Side-chain substitutions in an antibody Fv modelled against a RelE/ParE family toxin

The target was a RelE/ParE family toxin from a type II toxin-antitoxin system of Verrucomicrobiota.

Target sequence: MREIVFYESDLGNKPVEEFLDNLDPAPRAKVVRTLELLRAQHIVPSKFWQKLSGTNLWELRVEYAGNIYRLLAATAKGNRVILVHGFQKKSQKTPRQDMEIAEQRQKGYLQTHGYL

The site comprised a loop spanning D10 to K14, the nearby E8, and two helical patches, one bearing P15, E18 and N22 and the other I101, Q104 and R105.

Starting antibody: VH: EVQLQESGPSLVKPSQTLSLTCSVTGDSVTSGYWSWIRKFPGNKLEYMGYINEDGGTRYHPSLKSRISITRDTSKNQHYLQLSSVTTEDTATYYCANRGYDYWGEGTLVTVSA VL: DIVLTQSPATLSVTPGDSVSLSCRASQSVIRDFHWYQQKSHESPRLLIKYASIRTSGIPSRFSGSGSGTDFTLSINSVETEDFGMYFCQQINKFPATFGGGTKLEIK

This is the structural model for those sequences.
Amino acid sequence: MREIVFYESDLGNKPVEEFLDNLDPAPRAKVVRTLELLRAQHIVPSKFWQKLSGTNLWELRVEYAGNIYRLLAATAKGNRVILVHGFQKKSQKTPRQDMEIAEQRQKGYLQTHGYL
Amino acid sequence: EVQLQESGPSLVKPSQTLSLTCSVTGDSVTSGYWSWIRKFPGNKLEYMGYINEDGGTRYHPSLKSRISITRDTSKNQHYLQLSSVTTEDTATYYCANRGYDYWGEGTLVTVSA
Amino acid sequence: DIVLTQSPATLSVTPGDSVSLSCRASQSVIRDFHWYQQKSHESPRLLIKYASIRTSGIPSRFSGSGSGTDFTLSINSVETEDFGMYFCQQINKFPATFGGGTKLEIK
């Protein structure tokens, strides 16, 4: 099974946890259930979980009431999925700004844990 | 609701150790990061350091030789000690939680002869 | 340490005006960036977290934007209760650092 890890800054802050805590209860519950699917299932439908082309990032996509909630993640040894960025956008494309945030946090995590 | 309250002496002599207590209610001192921040005269804020969930600490490099942050889980308190104080350590001292959405009321500490 | 430079140092406005406060970081802090209000003799009040997320209970006239090195706090139609000091903070790299503040005062 996968280990879901929330990215933690140098100061102990967890921006993805904060993103989830700021969601209304209903969409938050759906994101949490989808994260449990990702943790527990060997095969996850691609509509929920995709590798982003041209990157080393993955995206969890959750639709609720016409909104798309997205969690960007890095993968690491030990079946770890590190949630590095959360955002809500209606567009199909992941905006460049959100990609850059996720990539910078991924780089920081991998350097701190000796993978780079 | 989380509440934080600083307590300790308001006047400390140079070369002494400043000791402050942060009392926490509504959360556990072992469930997150707990920070000390101070505000100097002239509105300059300085992050001093933290104690994390496991009791690990990290300190501002300029304070590293003089600062200690500890906790007592049975009292649900964490503590700041700053040794060898000078008049430049005169400030209002705050404790805050990980998310910075809860701060203590602050306590003014004056260092003077 | 990451230096945060706030501008302007003072804003004098009439209630009802809309204003923008600027904060610039000496290197990228991504969106690991907060805004605070501090009134006289009070502790800092977290307004905006992670550059753009309003804290619970903060009026919608407050908004934040920016990423990387340039950040803006906007107050749409300033109210009399909004006067006071505003600080920015980065939480990307230890130690956390704060800007020097912007004073919002009545004209």

Antibody residues are labelled heavy-chain or light-chain and numbered sequentially along each chain; unlabelled residues belong to the toxin. In the starting model, the heavy chain and CDR-L3 surrounded the loop, while CDR-L1 and CDR-L2 lay against the helices. All structures and binding outcomes were computed, and none was measured. Each round altered the best design to that point, termed the working design.

1. Heavy-chain Y33D with light-chain I30V was strongly disfavored by the calculation. The tyrosine had hydrogen-bonded to E8 and rested against E8, L11 and G12, while the isoleucine had met I101 and Q104. The variant could not be placed reliably. An aspartate near the acidic E8 may have been repelled, although its effect could not be separated from that of the smaller valine. The starting design was kept.

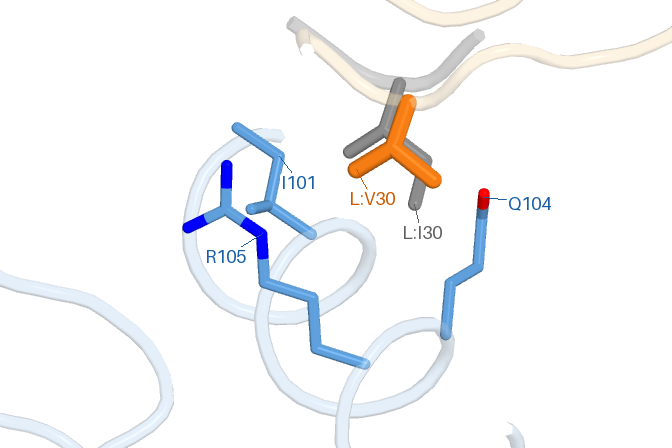
Light-chain I30V, with the old side chain in gray, the new one in orange, and toxin I101, Q104 and R105 in blue. Dashes in these pictures mark polar contacts in a single prediction; the discussion ignores those that don't recur across predictions.

2. Light-chain R31Q ranked far better and gave the new working design. Both side chains lay against I101. Elsewhere, heavy-chain Y50 and light-chain Y50 gained hydrogen bonds to the backbones of D10 and K14, respectively. Heavy-chain R98 exchanged its N13 contacts for a salt bridge to E8, and heavy-chain Y47 left L11. Removing a positive charge near the helix bearing R105 may have let the antibody settle more favorably.

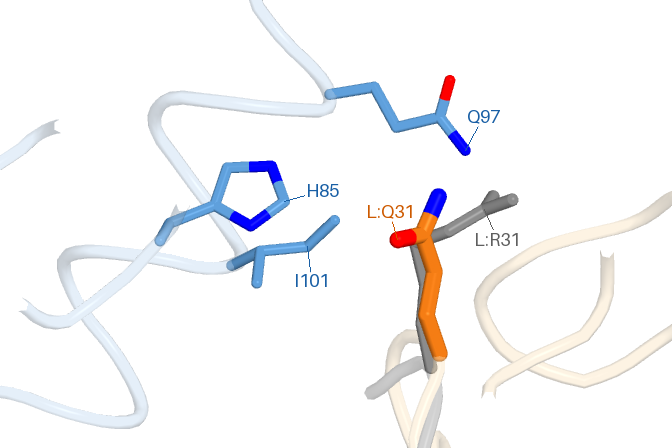
Light-chain R31Q with toxin H85, Q97 and I101.

3. Light-chain A96L increased predicted affinity and was carried forward. Like alanine, leucine at this CDR-L3 position only grazed L11. Heavy-chain Y33 lost its hydrogen bond to E8, and light-chain S67 lost contact with Q97. The larger side chain may have filled space beside the loop, but the contacts did not explain the gain.

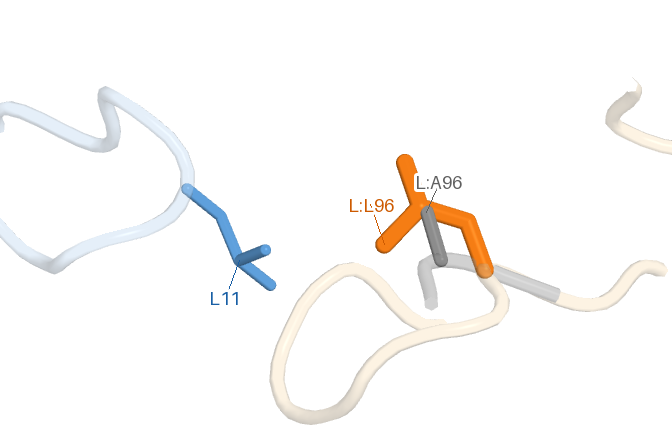
Light-chain A96L beside toxin L11.

4. Heavy-chain Y100F left the ranking essentially unchanged and was not adopted. Neither ring at this CDR-H3 position made persistent contact with the toxin, which suggested that the hydroxyl contributed little to the interface.

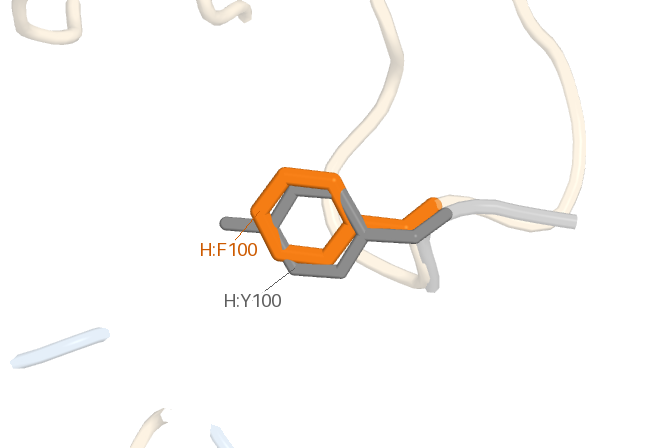
Heavy-chain Y100F, with no toxin residue near enough to be drawn.

5. Heavy-chain E53D with light-chain D32I was expected to reduce affinity greatly and was discarded. The CDR-H2 glutamate had lain near the like-charged E8, and the CDR-L1 aspartate had formed a salt bridge with R105. No dependable binding orientation emerged. The heavy-chain substitution preserved charge, so depriving R105 of its partner was the likelier cause, though this was not tested alone.

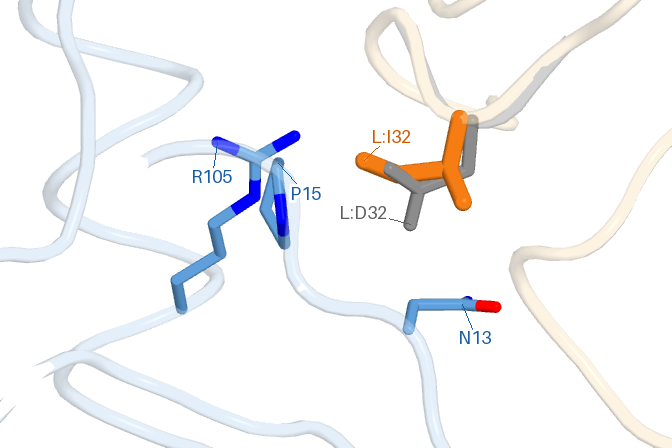
Light-chain D32I, superposed on the earlier design's pose, with toxin N13, P15 and R105.

6. With heavy-chain Y50K and light-chain Y50F, the modelled interface deteriorated sharply, and both tyrosines were retained. The heavy-chain tyrosine had lain at the edge of D10 and L11, whereas lysine hydrogen-bonded to the L11 backbone. Phenylalanine still covered N13, P15 and E18 but lacked the hydroxyl to bond with the K14 backbone. Heavy-chain R98 also lost its E8 salt bridge and G12 contact. The added charge, the missing hydroxyl or both could have been responsible.

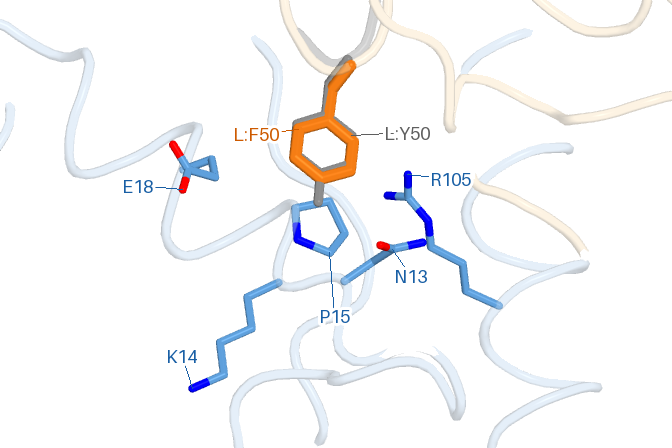
Light-chain Y50F among toxin N13, K14, P15, E18 and R105.

7. Heavy-chain Y33L with light-chain I53L was favored by the calculation, and both entered the working design. The CDR-H1 leucine kept contact with L11 but gave up G12. The CDR-L2 leucine reached E18, F19 and N22, where isoleucine had met only N22, perhaps because branching farther from the backbone suited this helical surface. Heavy-chain R98 switched its salt bridge from E8 to E18, light-chain Y50 gained packing against K14, and the light-chain R54 backbone hydrogen-bonded to N22. Neither substitution could be credited alone.

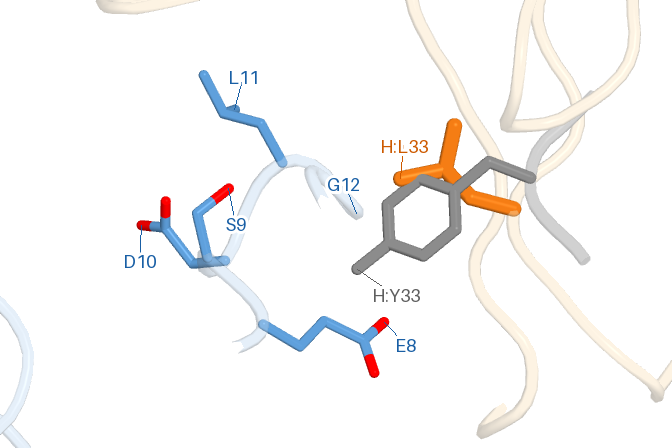
Heavy-chain Y33L beside toxin residues E8 to G12.

8. Light-chain Y50H with light-chain F94Y ranked far worse and was set aside. Histidine hydrogen-bonded to N13 and stayed against P15 and E18, but lost the tyrosine's packing and hydrogen bond at K14. The salt bridge from heavy-chain R98 to E18 also disappeared. Either ring at light-chain position 94 contacted L11, so the histidine seemed more suspect, although a hydroxyl beside that nonpolar residue might also have been costly.

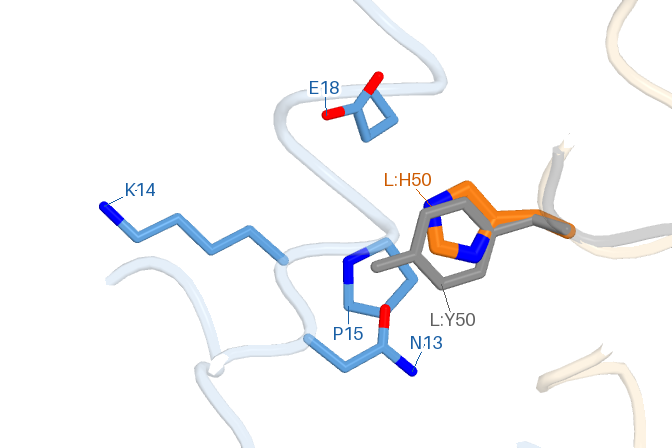
Light-chain Y50H with toxin N13, K14, P15 and E18.

9. Heavy-chain R98L with light-chain L96I decreased predicted affinity, and neither was kept. Leucine in CDR-H3 still touched G12 but lost the arginine's hydrogen bond to that backbone, its K14 contact and its E18 salt bridge. Light-chain Y50 and L53 lost packing against K14 and F19, respectively, while light-chain position 96 remained marginal to L11. The arginine's polar interactions probably outweighed any repulsion from K14, though the isoleucine may have contributed to the decline.

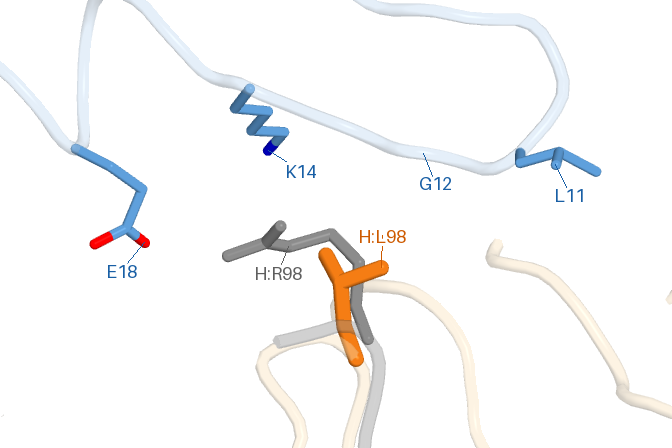
Heavy-chain R98L with toxin L11, G12, K14 and E18.

10. Light-chain Q31A was strongly disfavored, so glutamine stayed. The antibody shifted on the toxin, leaving alanine just brushing A29 where glutamine had rested against I101. Heavy-chain L33 lost L11, and heavy-chain R98 lost its G12 packing and E18 salt bridge. A methyl group was probably too short to maintain the I101 contact and the associated orientation.

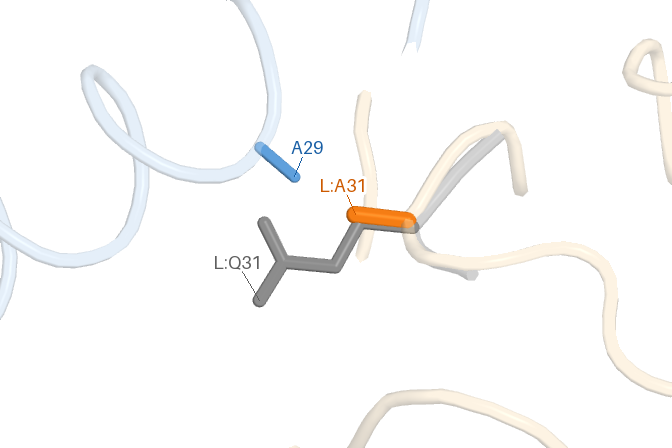
Light-chain Q31A near toxin A29, with the previous antibody superposed on the new pose.

11. Light-chain L53M ranked about level with the working design, which was retained. Methionine preserved contact with E18 and F19 but not N22, and light-chain Y50 lost its packing against K14. A flexible nonpolar side chain apparently served this patch about as well as leucine.

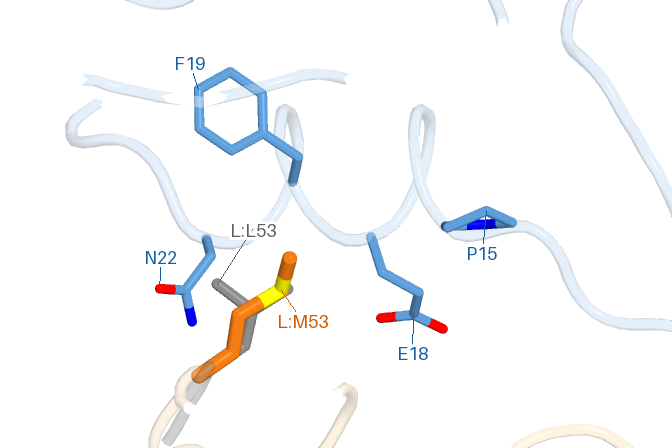
Light-chain L53M beside toxin P15, E18, F19 and N22.

12. Heavy-chain L33I made no appreciable difference to predicted affinity and was not carried forward. Both isomers lay against L11, suggesting that nonpolar contact mattered more here than branching. Light-chain L53 lost its F19 contact without evident cost.

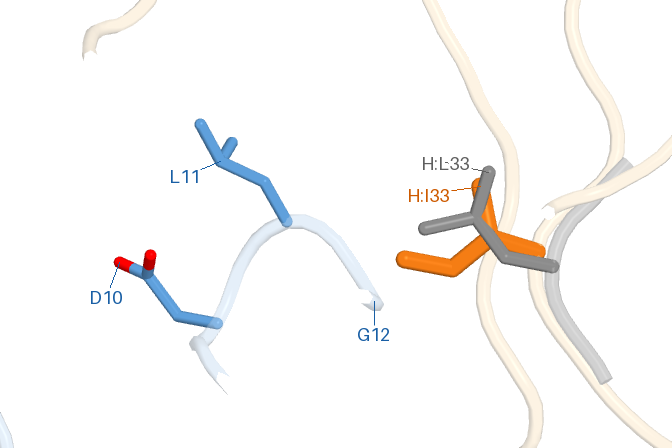
Heavy-chain L33I with toxin D10, L11 and G12.

13. Light-chain N92D was neutral in the calculation, and asparagine was kept. Asparagine in CDR-L3 had only skimmed L11 and Q104, whereas aspartate hydrogen-bonded to Q104. The cost of removing water from a charged group may have offset the new bond.

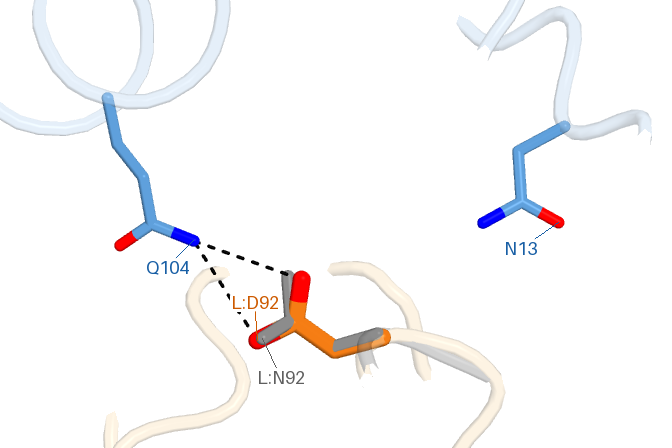
Light-chain N92D with toxin N13 and Q104.

14. Light-chain Y50A caused a large decrease in predicted affinity and was rejected. Tyrosine had covered N13, K14, P15 and E18 and bonded to the K14 backbone, but alanine made no lasting contact. Light-chain L53 also lost E18 and F19. This single substitution indicated that the tyrosine was central to the junction of loop and helix, and perhaps supported its neighbor's packing.

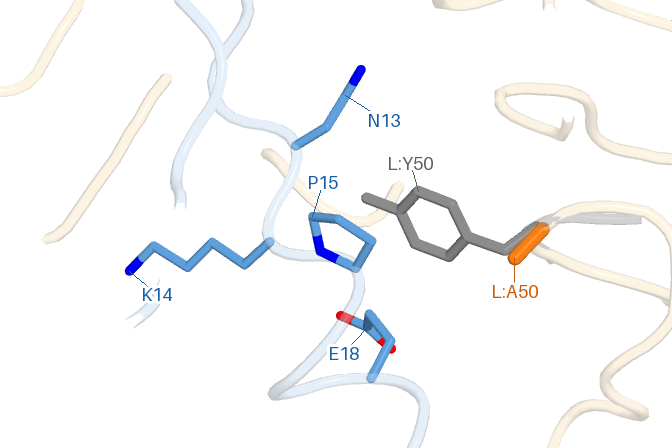
Light-chain Y50A with toxin N13, K14, P15 and E18.

15. Light-chain Q31I ranked far worse, leaving the working design unchanged. The antibody adopted a different orientation, with isoleucine against A29 instead of I101. Since arginine, alanine and isoleucine all ranked well below glutamine, the position appeared to prefer a side chain with reach and polarity but no charge.

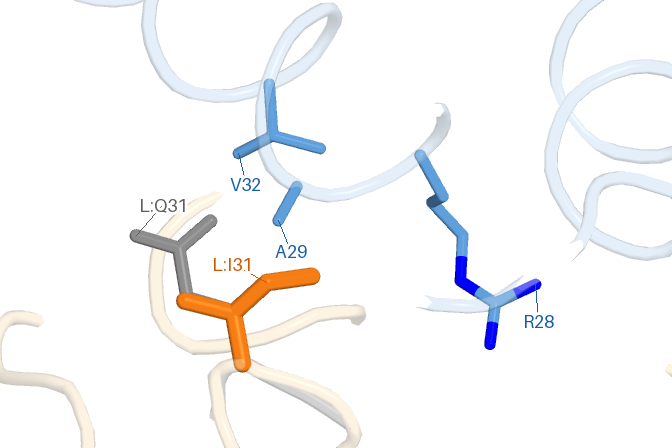
Light-chain Q31I with toxin R28, A29 and V32, the previous antibody being superposed on the new pose.

16. Light-chain L53H with light-chain K93I was expected to reduce affinity and was not adopted. Histidine kept F19 and N22 but lost E18, while both lysine and isoleucine in CDR-L3 made only glancing contact with L11. A rigid polar ring may have fitted the helix less well than leucine or methionine, but removal of the lysine could also have mattered.

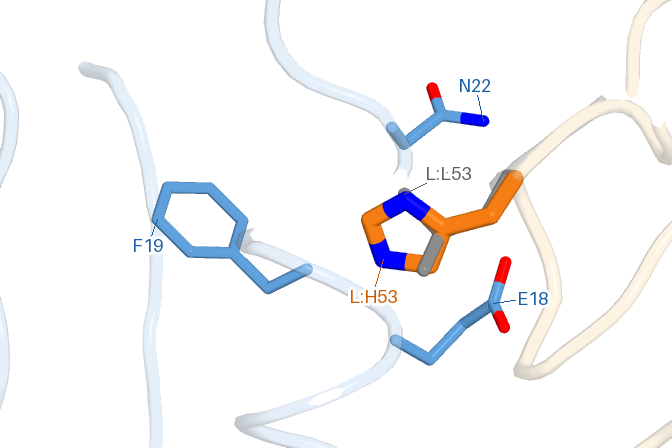
Light-chain L53H beside toxin E18, F19 and N22.

17. With heavy-chain R98Q and light-chain K49L, the modelled interface deteriorated severely, and the pair was discarded. The arginine and the framework lysine had each formed a salt bridge with E18, and the variant yielded no trustworthy complex. Leaving E18 without either partner was a plausible cause, although the two effects were not separated.

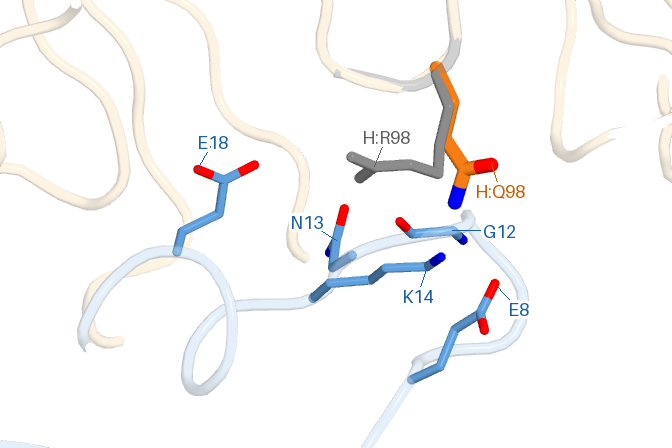
Heavy-chain R98Q, superposed on the earlier design's pose, with toxin E8, G12, N13, K14 and E18.

The best design overall was that of round 7, carrying heavy-chain Y33L and light-chain R31Q, I53L and A96L. It ranked far better than the starting antibody, and its interface was predicted with confidence.

Final antibody: VH: EVQLQESGPSLVKPSQTLSLTCSVTGDSVTSGLWSWIRKFPGNKLEYMGYINEDGGTRYHPSLKSRISITRDTSKNQHYLQLSSVTTEDTATYYCANRGYDYWGEGTLVTVSA VL: DIVLTQSPATLSVTPGDSVSLSCRASQSVIQDFHWYQQKSHESPRLLIKYASLRTSGIPSRFSGSGSGTDFTLSINSVETEDFGMYFCQQINKFPLTFGGGTKLEIK

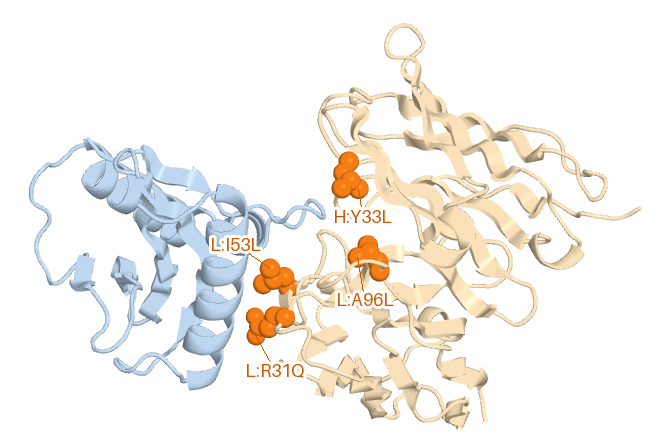
The final complex, with the toxin in pale blue, the antibody in pale orange, and side chains differing from the start as orange spheres.

The predictions favored a binder that complemented the toxin's charges, with heavy-chain R58 opposite D10, heavy-chain R98 and light-chain K49 opposite E18, and light-chain D32 opposite R105. They also favored hydrogen bonds to the loop backbone, supplied by heavy-chain Y50 at D10, heavy-chain R98 at G12 and light-chain Y50 at K14. Of these residues, only light-chain Y50 was tested alone, and its broad ring appeared essential to the modelled interface.

Nonpolar side chains suited the patches around L11 and F19. Leucine or isoleucine served at heavy-chain position 33, sharing L11 with light-chain F94, and leucine or methionine served at light-chain position 53. Leucine was preferred to alanine at light-chain position 96. Beside I101, however, the calculation strongly preferred glutamine at light-chain position 31. The changes to avoid, by these predictions, were arginine or the nonpolar residues tried at that position, removal of the light-chain Y50 ring and, on the weaker evidence of paired substitutions, an acid at heavy-chain position 33 or loss of the charged partners of E18 and R105.